# Swapping residues on an antibody Fv against an Hpt domain

## Which surface does the binder cover?

The binder covers a mostly helical face of an Hpt domain-containing protein from Phycisphaerales, where greasy patches sit among acidic and basic side chains. Hpt domains relay phosphoryl groups in bacterial signalling. The binder is an antibody Fv, with each chain numbered sequentially from its first residue.

Target sequence: MSACAIVRGQRGERAMSKQNVNGEPIHSLFADDPEMHELISYFVQELPDRARTVAELWRERNLEDLQRMAHQLKGACGGYGFTPVGVAAERLEDSLKSEADIDAIGEQVTQLIDLCRRVAA

Starting design: VH: EVQLVESGGGLVQPGGSLRLSCAASGFSIRYFAMHWVRQAPGKGLEWVGALENSGDTEYNSNLKSRFTISRDTSKNTVYLQMNSLRAEDTAVYYCARNPGMMPFGPFYYWGQGTLVTVSS VL: DIQMTQSPSSLSASVGDRVTITCRASESISKYLSWYQQKPGKAPKLLIYNANKLQSGVPSRFSGSGSGTDFTLTISSLQPEDFATYYCKQDLFVATTFGQGTKVEIK

Folding the sequences together gives this model.
């Protein structure tokens, strides 16, 4: 899908503004599927706890487990229609695999956590 | 309601192969990770592996080369292909599912298991 | 791989006793630990998830505590139907691990 849930009600030219940074919810691409409603609700309730785990792994500089968590969040978030979160997780995983600069990894961790906290059913 | 039913167990000789099935109902397996867990007689639970909705697989490192997990979404069924079987593979094999869409977390749903006996 | 070590391997207790089972992870798993009960010939049954959350339908005499590497399952007043084997499992990753089990026998 060309538009992500973050900009769902504002199609057209993608603004580089602070959209979705301070509270705009992120909805699943599958939000309108009645069979998915309860599953998405469960996913949304659990994702902020996993964001907390990401923060803990980063604080401890446990990069190996951070990479594993990023990989698993990429699959889960992308596959269930939370594309912006999946993309952020993929970026973090790729940076960890390539041993990117630690400051870049830290920024990507912060972005992933912020997006995880804004998912909504 | 969610149900998982394993089948395909039985007696097989060492070196043989067997394919187990886990038929799911009450949900579509295309959206969930599916796990296999085994238990040798009188022993503890041992995770065998998982197939995630993405198509990714993970396996217990001790079993990786001999066991393969696959699925047929049109039949709503997950499979465990076991090759080069050994006596220590004798076990009840369960399939299990997480409560939600996360491929990690607790196993709430379990089948009743199917017995595989590897013996000459 | 994350190793899960349960203690004790078995125990005997009387109806009404407080029973405590411990589980130690080889590295921090945060709160991501579940406990299962298994009776002979049956599939395991989820009791507790996220270390301390009681699964629906599980009697309130069961409780869990801990975080990081050290976790405890407690049965506050053992009942005859609690005679079973109990397992912990780390829930941090898809590639998961069970503890070796603790058999609870009634004296």
């Amino acid at each position: 899908m060309s538009a992500c849930a973050i900009v769902r009600g504002q199609r057209g030219e993608r603004a580089m503004s602070k959209q979705n940074v301070n509270g705009e919810p992120i909805h699943s691409l599958f939000a309108d599927d009645p069979e998915m409603h309860e599953l998405i609700s469960y996913f949304v309730q659990e994702l902020p706890d996993r964001a907390r785990t990401v923060a803990e792994l980063w604080r401890e500089r446990n990069l190996e487990d951070l990479q594993r968590m990023a990989h698993q969040l990429k699959g889960a978030c992308g596959g269930y229609g939370f594309t912006p979160v999946g993309v952020a997780a993929e970026r973090l995983e790729d940076s960890l695999k390539s041993e990117a600069d630690i400051d870049a990894i830290g920024e990507q961790v912060t972005q992933l956590i912020d997006l995880c906290r804004r998912v909504a059913a | 309601e969610v149900q998982l039913v394993e089948s395909g167990g039985g007696l097989v000789q060492p070196g043989g192969s067997l394919r187990l099935s886990c038929a799911a109902s009450g949900f579509s397996i295309r959206y969930f990770a599916m796990h296999w867990v085994r238990q040798a007689p009188g022993k503890g639970l041992e995770w065998v592996g998982a197939l995630e909705n993405s198509g990714d697989t993970e396996y217990n490192s001790n079993l990786k080369s001999r066991f393969t997990i696959s699925r047929d979404t049109s039949k709503n069924t997950v499979y465990l292909q076991m090759n080069s079987l050994r006596a220590e593979d004798t076990a009840v094999y369960y399939c299990a599912r997480n409560p939600g869409m996360m491929p990690f977390g607790p196993f709430y749903y379990w089948g009743q298991g199917t017995l595989v006996t590897v013996s000459s | 791989d994350i190793q899960m070590t349960q203690s004790p391997s078995s125990l005997s207790a009387s109806v009404g006793d407080r029973v405590t089972i411990t589980c130690r992870a080889s590295e921090s798993i945060s709160k991501y630990l579940s406990w299962y009960q298994q009776k002979p010939g049956k599939a395991p049954k989820l009791l507790i998830y996220n270390a301390n959350k009681l699964q629906s339908g599980v009697p309130s005499r069961f409780s869990g505590s801990g975080s990081g590497t050290d976790f405890t399952l407690t049965i506050s007043s053992l009942q005859p139907e609690d005679f079973a084997t109990y397992y912990c499992k780390q829930d941090l990753f898809v590639a998961t691990t069970f503890g070796q089990g603790t058999k609870v026998e009634i004296k």

In the starting model, heavy-chain Y31, F32 and M101 cover target M36, L39 and Y80, while F104 reaches R50 and Q72. The light chain works around target D49, R50, T53, D65 and M69.

All structures here are modelled, and each verdict on binding is computed from how a structure prediction model rates the interface, not measured. Each design is compared with the best design so far, which at first is the starting design.

## Heavy-chain N53F and P106Y

What happens when N53 in CDR-H2 becomes phenylalanine and P106 in CDR-H3 becomes tyrosine?

Result: Predicted binding is improved, and both swaps are carried forward. Heavy-chain N53 rests on target Y80, whereas F53 rests on G79. P106 has no steady partner; Y106 just reaches target Y42. A likely reason is that the larger aromatic side chains offer more nonpolar surface, though the two swaps are not separated.

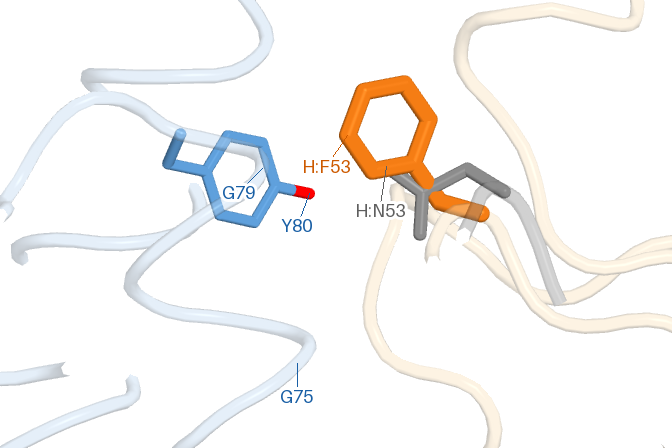
Close-up of heavy-chain N53F, old side chain gray and new one orange, with target G75, G79 and Y80 in blue. Here and below, any dashes link polar atoms that lie close in one sampled model; a bond that most other predictions lack is treated as absent in the text.

## Light-chain Y32F, L92I and A95P

What do three light-chain swaps do together: Y32F in CDR-L1, with L92I and A95P in CDR-L3?

Result: This is a far better predicted binder, and all three swaps are kept. Light-chain Y32 hydrogen-bonds to the backbone of target D49; F32 gives that up but still lies against D49 and R50. I92 keeps its contact with M69, and its backbone now bonds to Q72 as well as R50. P95 loses only a faint touch on R68. Elsewhere, heavy-chain M102 moves from target F43 to G75 and A76, and Y106 settles on Y42. The contacts don't show which swap matters most.

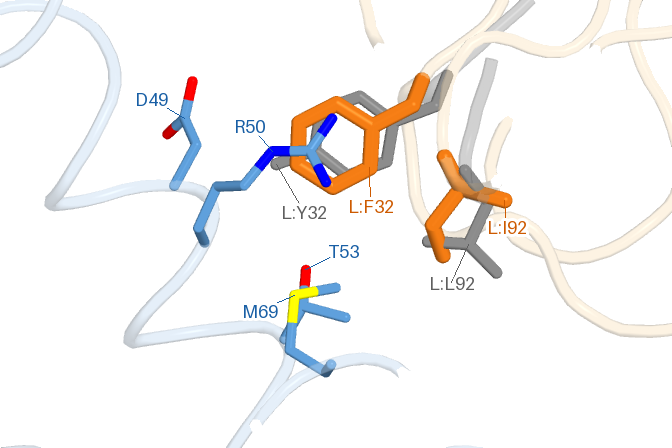
Close-up of light-chain L92I and Y32F, with target D49, R50, T53 and M69.

## Heavy-chain F104Y and light-chain K31S

Does it matter if F104 in CDR-H3 gains a hydroxyl and K31 in CDR-L1 shrinks to serine?

Result: Predicted binding is essentially unchanged, so neither swap is adopted. Heavy-chain Y104 still covers target R50 and Q72, as F104 does. Light-chain K31 forms a salt bridge with D49; S31 instead hydrogen-bonds to R52, and neighbouring S30 gains a hydrogen bond to E56. These new polar contacts may offset the lost salt bridge.

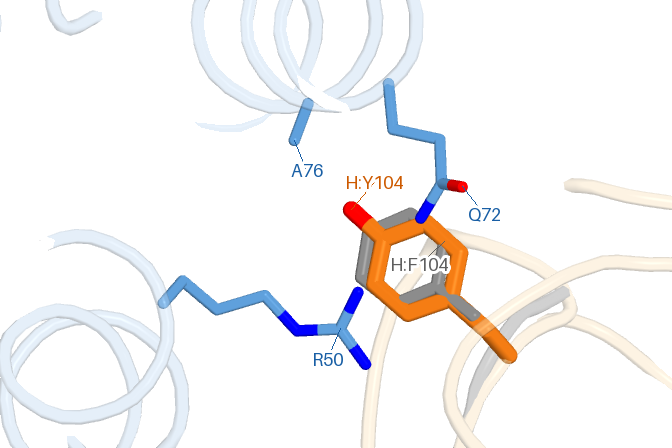
Close-up of heavy-chain F104Y, with target R50, Q72 and A76.

## Heavy-chain Y31S and M102R, light-chain D91E

How does the interface take Y31S in CDR-H1, M102R in CDR-H3 and D91E in CDR-L3?

Result: The predicted effect is strongly negative, and the best design so far stands. In it, heavy-chain Y31 hydrogen-bonds to target E35 and covers M36 and L39, M102 sits on G75 and A76, and the backbone of light-chain D91 bonds to R50. With the swaps, the model places none of these residues reliably. Putting a long, charged arginine against small G75 and A76 is one plausible problem, but the three changes cannot be told apart.

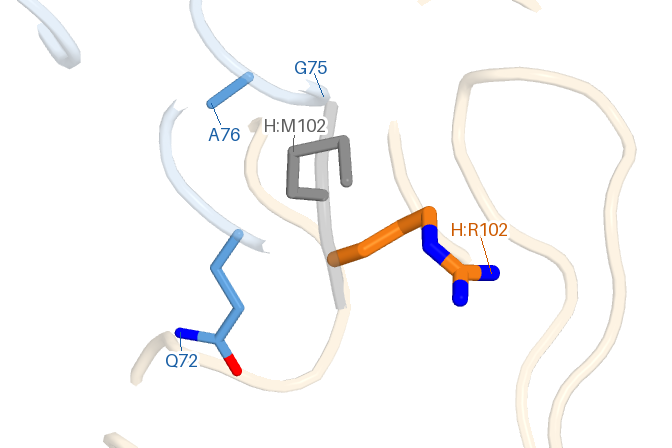
Close-up of heavy-chain M102R, the variant laid onto the earlier design's pose, with target Q72, G75 and A76.

## Heavy-chain Y106S, light-chain K31E and F93R

What if Y106 in CDR-H3 becomes serine, while the light chain takes K31E in CDR-L1 and F93R in CDR-L3?

Result: This is a much poorer predicted binder, and it is set aside. Heavy-chain S106 loses target Y42. Light-chain E31 faces like-charged D49, though it pairs with R52. F93 covers D65, R68, M69 and Q72; R93 forms salt bridges with E60 and D65 instead. The whole pose shifts, and heavy-chain M101 leaves M36 and L39. New salt bridges evidently don't make up for the rest in the prediction.

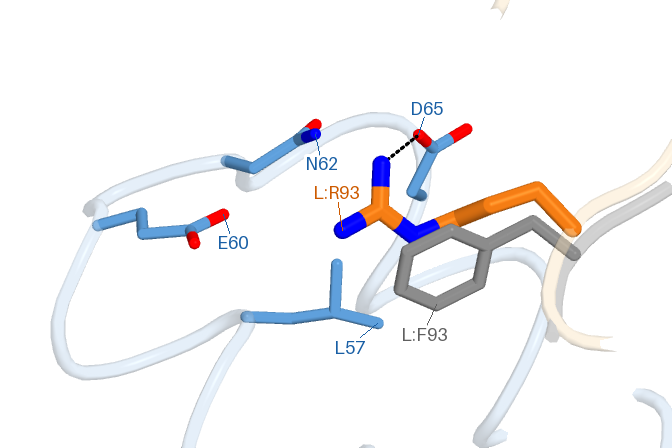
Close-up of light-chain F93R, the old binder laid onto the new pose, with target L57, E60, N62 and D65.

## Heavy-chain Y106N and light-chain F32W

Can Y106 in CDR-H3 become asparagine while F32 in CDR-L1 becomes tryptophan?

Result: Together they leave predicted binding about where it was, and the best design so far is retained. Heavy-chain N106 drops the contact with target Y42. Light-chain W32 keeps F32's place on D49 and R50 and adds a hydrogen bond to T53. The larger aromatic may compensate for the loss at 106, but the pair cannot prove it.

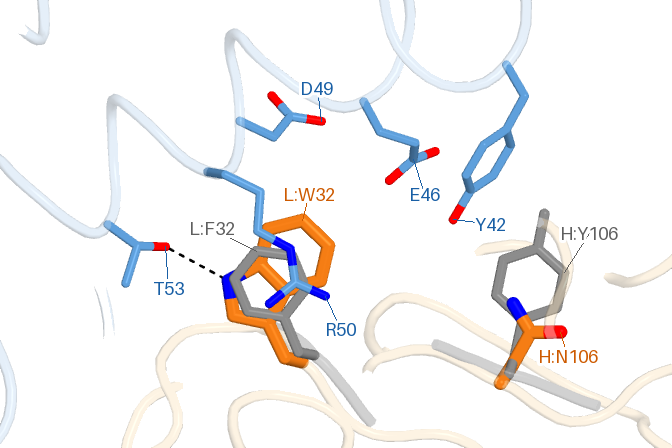
Close-up of light-chain F32W and heavy-chain Y106N, with target Y42, E46, D49, R50 and T53.

## Heavy-chain P99Y and Y106F, light-chain N50G

What follows from P99Y and Y106F in CDR-H3, paired with N50G in CDR-L2?

Result: Predicted binding is reduced, and nothing is carried forward. Heavy-chain Y99 stays on target Y42, as P99 does, and gains a hydrogen bond to E46; F106 also stays on Y42. Light-chain G50, having no side chain, loses N50's hydrogen bond to E46. The salt bridge from light-chain K31 to D49 goes too. Those lost polar contacts may contribute to the decline.

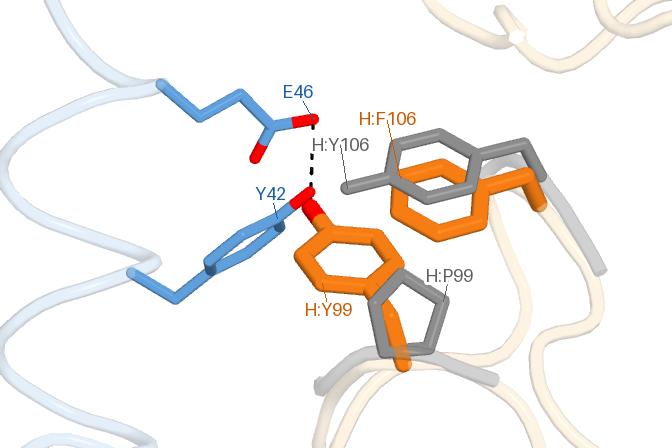
Close-up of heavy-chain P99Y and Y106F, with target Y42 and E46.

## Heavy-chain S28T, F32Y and Y106W

How do S28T and F32Y in CDR-H1 fare alongside Y106W in CDR-H3?

Result: It is a better predicted binder, and all three swaps join the best design so far. Heavy-chain T28 only grazes target E35. Y32 keeps F32's contact with L39 and adds a hydrogen bond to E38. W106 covers E46 as well as Y42. Extra aromatic surface at 106 and an added hydroxyl at 32 both plausibly help, though neither is tested alone.

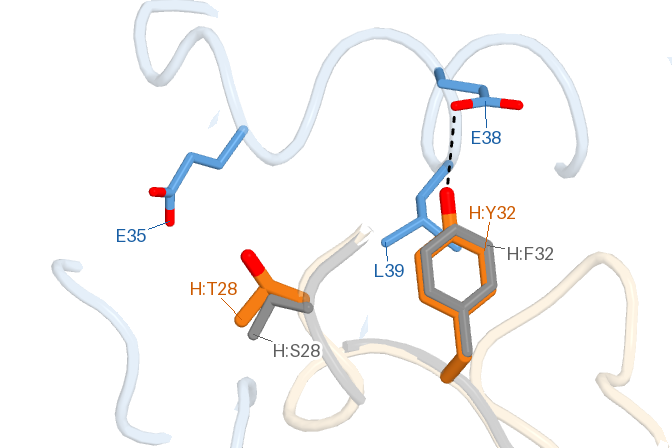
Close-up of heavy-chain F32Y and S28T, with target E35, E38 and L39.

## Heavy-chain R30H and F104Y, light-chain F93I

What changes with R30H in CDR-H1, F104Y in CDR-H3 and F93I in CDR-L3?

Result: Predicted binding is greatly reduced, so these swaps are dropped. Heavy-chain position 30 has no steady contact before or after. Y104 keeps target Q72 but loses R50, and its backbone bonds to Y42. Light-chain F93 covers D65, R68 and M69; I93 only grazes R68 and Q72. Isoleucine is smaller and not aromatic, which may leave this patch poorly covered.

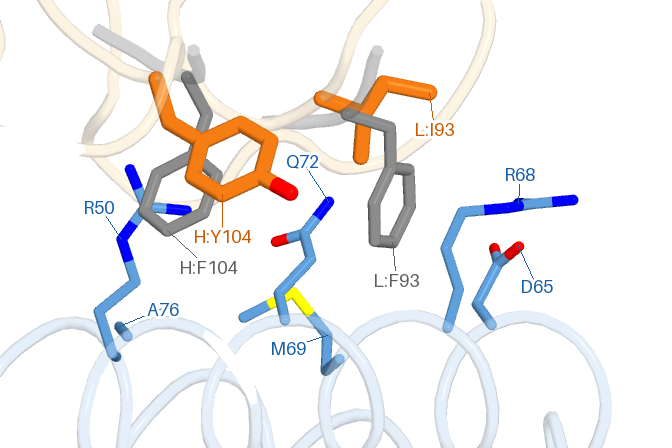
Close-up of heavy-chain F104Y and light-chain F93I, with target R50, D65, R68, M69, Q72 and A76.

## Heavy-chain M101L and light-chain K31S

Is leucine a fair stand-in for M101 in CDR-H3 when K31 in CDR-L1 is again serine?

Result: The computed verdict is roughly level, and the best design so far keeps its place. Heavy-chain L101 retains target L39, G79 and Y80 and the backbone hydrogen bond to Y80, losing only M36. Light-chain S31 has no steady contact, so the salt bridge to D49 disappears. Leucine is also nonpolar and similar in size, which may explain the tolerance.

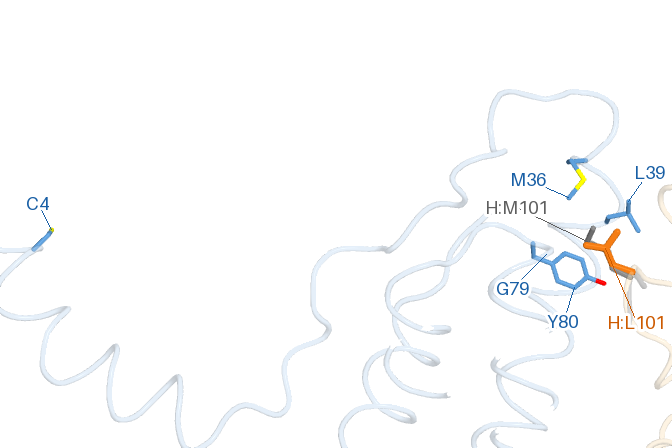
Close-up of heavy-chain M101L, with target C4, M36, L39, G79 and Y80.

## Heavy-chain S54N and light-chain F32D

What if S54 in CDR-H2 becomes asparagine and F32 in CDR-L1 becomes aspartate?

Result: This is a poorer predicted binder, and it is not adopted. Heavy-chain position 54 touches nothing steadily either way. Light-chain F32 lies on target D49, R50 and T53; D32 keeps only R50, through a salt bridge. K31 also loses D49. Adding negative charge near acidic D49 is a plausible cost.

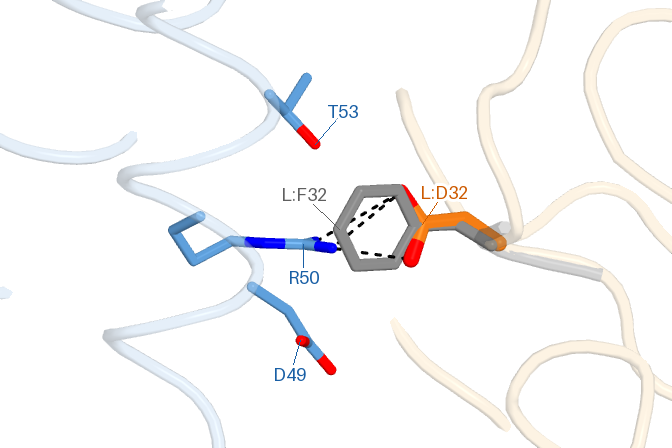
Close-up of light-chain F32D, with target D49, R50 and T53.

## Heavy-chain F53N, M101F and W106P

How does the heavy chain manage with F53N in CDR-H2 and both M101F and W106P in CDR-H3?

Result: The predicted effect is negative, and large; the best design so far is unchanged. Heavy-chain N53 loses target A3 and G79, and P106 loses Y42 and E46. F101 keeps G79 and Y80 but gives up M36, L39 and the backbone bond to Y80. Less nonpolar surface at 53 and 106 probably contributes, with no way to apportion the loss.

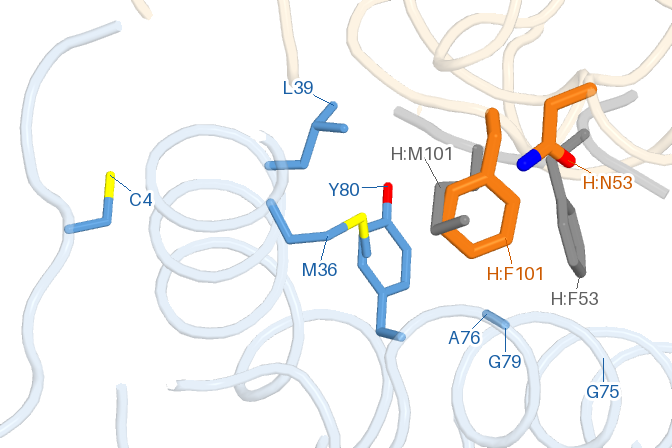
Close-up of heavy-chain M101F and F53N, with target C4, M36, L39, G75, A76, G79 and Y80.

## Heavy-chain Y32F, light-chain E27L and F93L

What is the combined effect of Y32F in CDR-H1, E27L in CDR-L1 and F93L in CDR-L3?

Result: Predicted binding is much reduced, and the swaps are discarded. Heavy-chain F32 keeps target L39 but loses the hydrogen bond to E38. Light-chain L27 replaces a like-charge approach to D65 with contacts on L57 and D65. L93 holds R68 and M69 but not D65. These modest changes don't fully explain so large a drop.

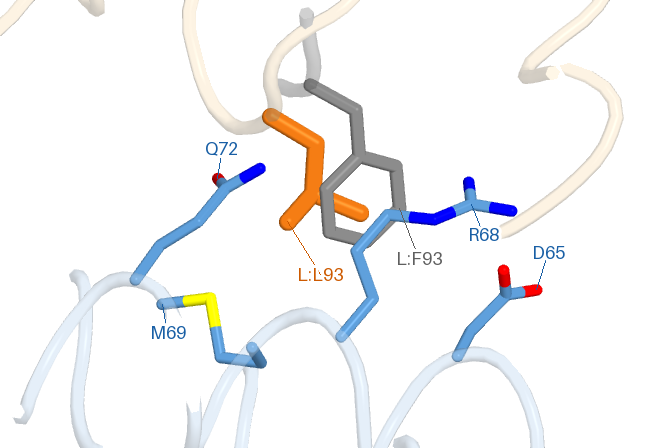
Close-up of light-chain F93L, with target D65, R68, M69 and Q72.

## Heavy-chain Y31I and P99W

Can isoleucine replace Y31 in CDR-H1 while tryptophan replaces P99 in CDR-H3?

Result: It is a far poorer predicted binder, and neither swap is kept. Heavy-chain I31 still covers target E35, M36 and L39 but cannot make Y31's side-chain hydrogen bond to E35. W99 remains on Y42, while W106 loses it. The bulk of W99 may crowd its neighbour.

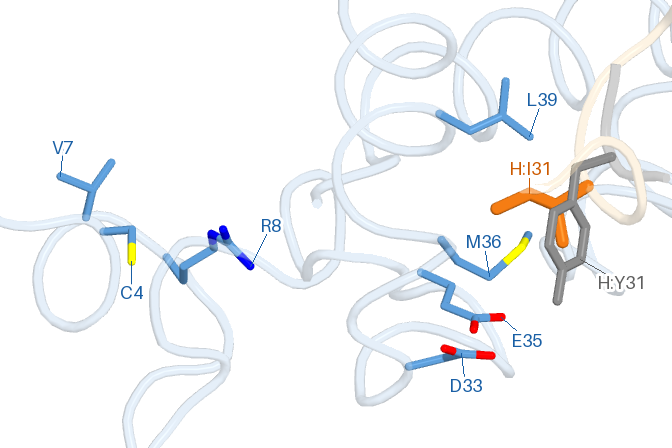
Close-up of heavy-chain Y31I, with target C4, V7, R8, D33, E35, M36 and L39.

## Which design is best overall?

The design carrying heavy-chain S28T, F32Y, N53F and P106W with light-chain Y32F, L92I and A95P is the best overall, and a far better predicted binder than the start.

Final design: VH: EVQLVESGGGLVQPGGSLRLSCAASGFTIRYYAMHWVRQAPGKGLEWVGALEFSGDTEYNSNLKSRFTISRDTSKNTVYLQMNSLRAEDTAVYYCARNPGMMPFGWFYYWGQGTLVTVSS VL: DIQMTQSPSSLSASVGDRVTITCRASESISKFLSWYQQKPGKAPKLLIYNANKLQSGVPSRFSGSGSGTDFTLTISSLQPEDFATYYCKQDIFVPTTFGQGTKVEIK

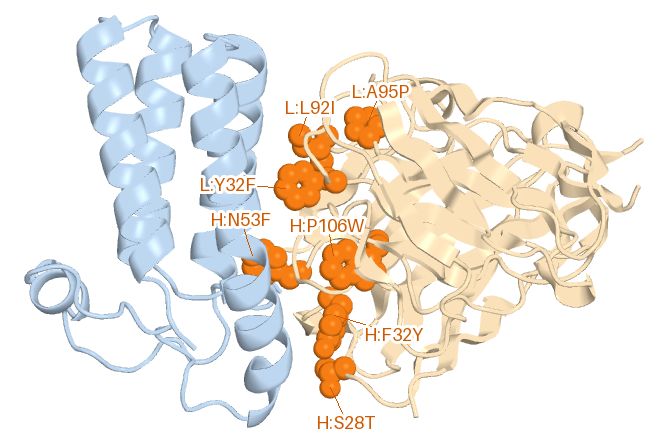
The whole final complex, target pale blue and binder pale orange, with side chains that differ from the start as orange spheres.

## What does this target want from a binder?

The predictions favor nonpolar and aromatic side chains over the target's greasy patches, with polar groups at the edges. On the heavy chain, Y31 seems to suit E35, M36 and L39 by combining an aromatic ring with a hydroxyl; both serine and isoleucine appear in much weaker designs. M101 fits M36, L39, G79 and Y80, and leucine is tolerated. M102 belongs beside small G75 and A76, where arginine is a doubtful choice. Phenylalanine at 53 and a large aromatic at 106 appear in improved designs, although asparagine at 106 is tolerated alongside light-chain F32W.

On the light chain, F93 looks important over D65, R68 and M69: arginine, isoleucine and leucine all occur in far weaker designs, always with other swaps. Position 32 favors an aromatic, phenylalanine or tryptophan, over aspartate. K31 pairs with D49, yet serine is twice tolerated there, so that salt bridge seems dispensable.

What to avoid, on these predictions, is negative charge near D49, polar or small replacements at F93, and bulk at heavy-chain P99. Most swaps were tested in company, so these remain leanings, not rules.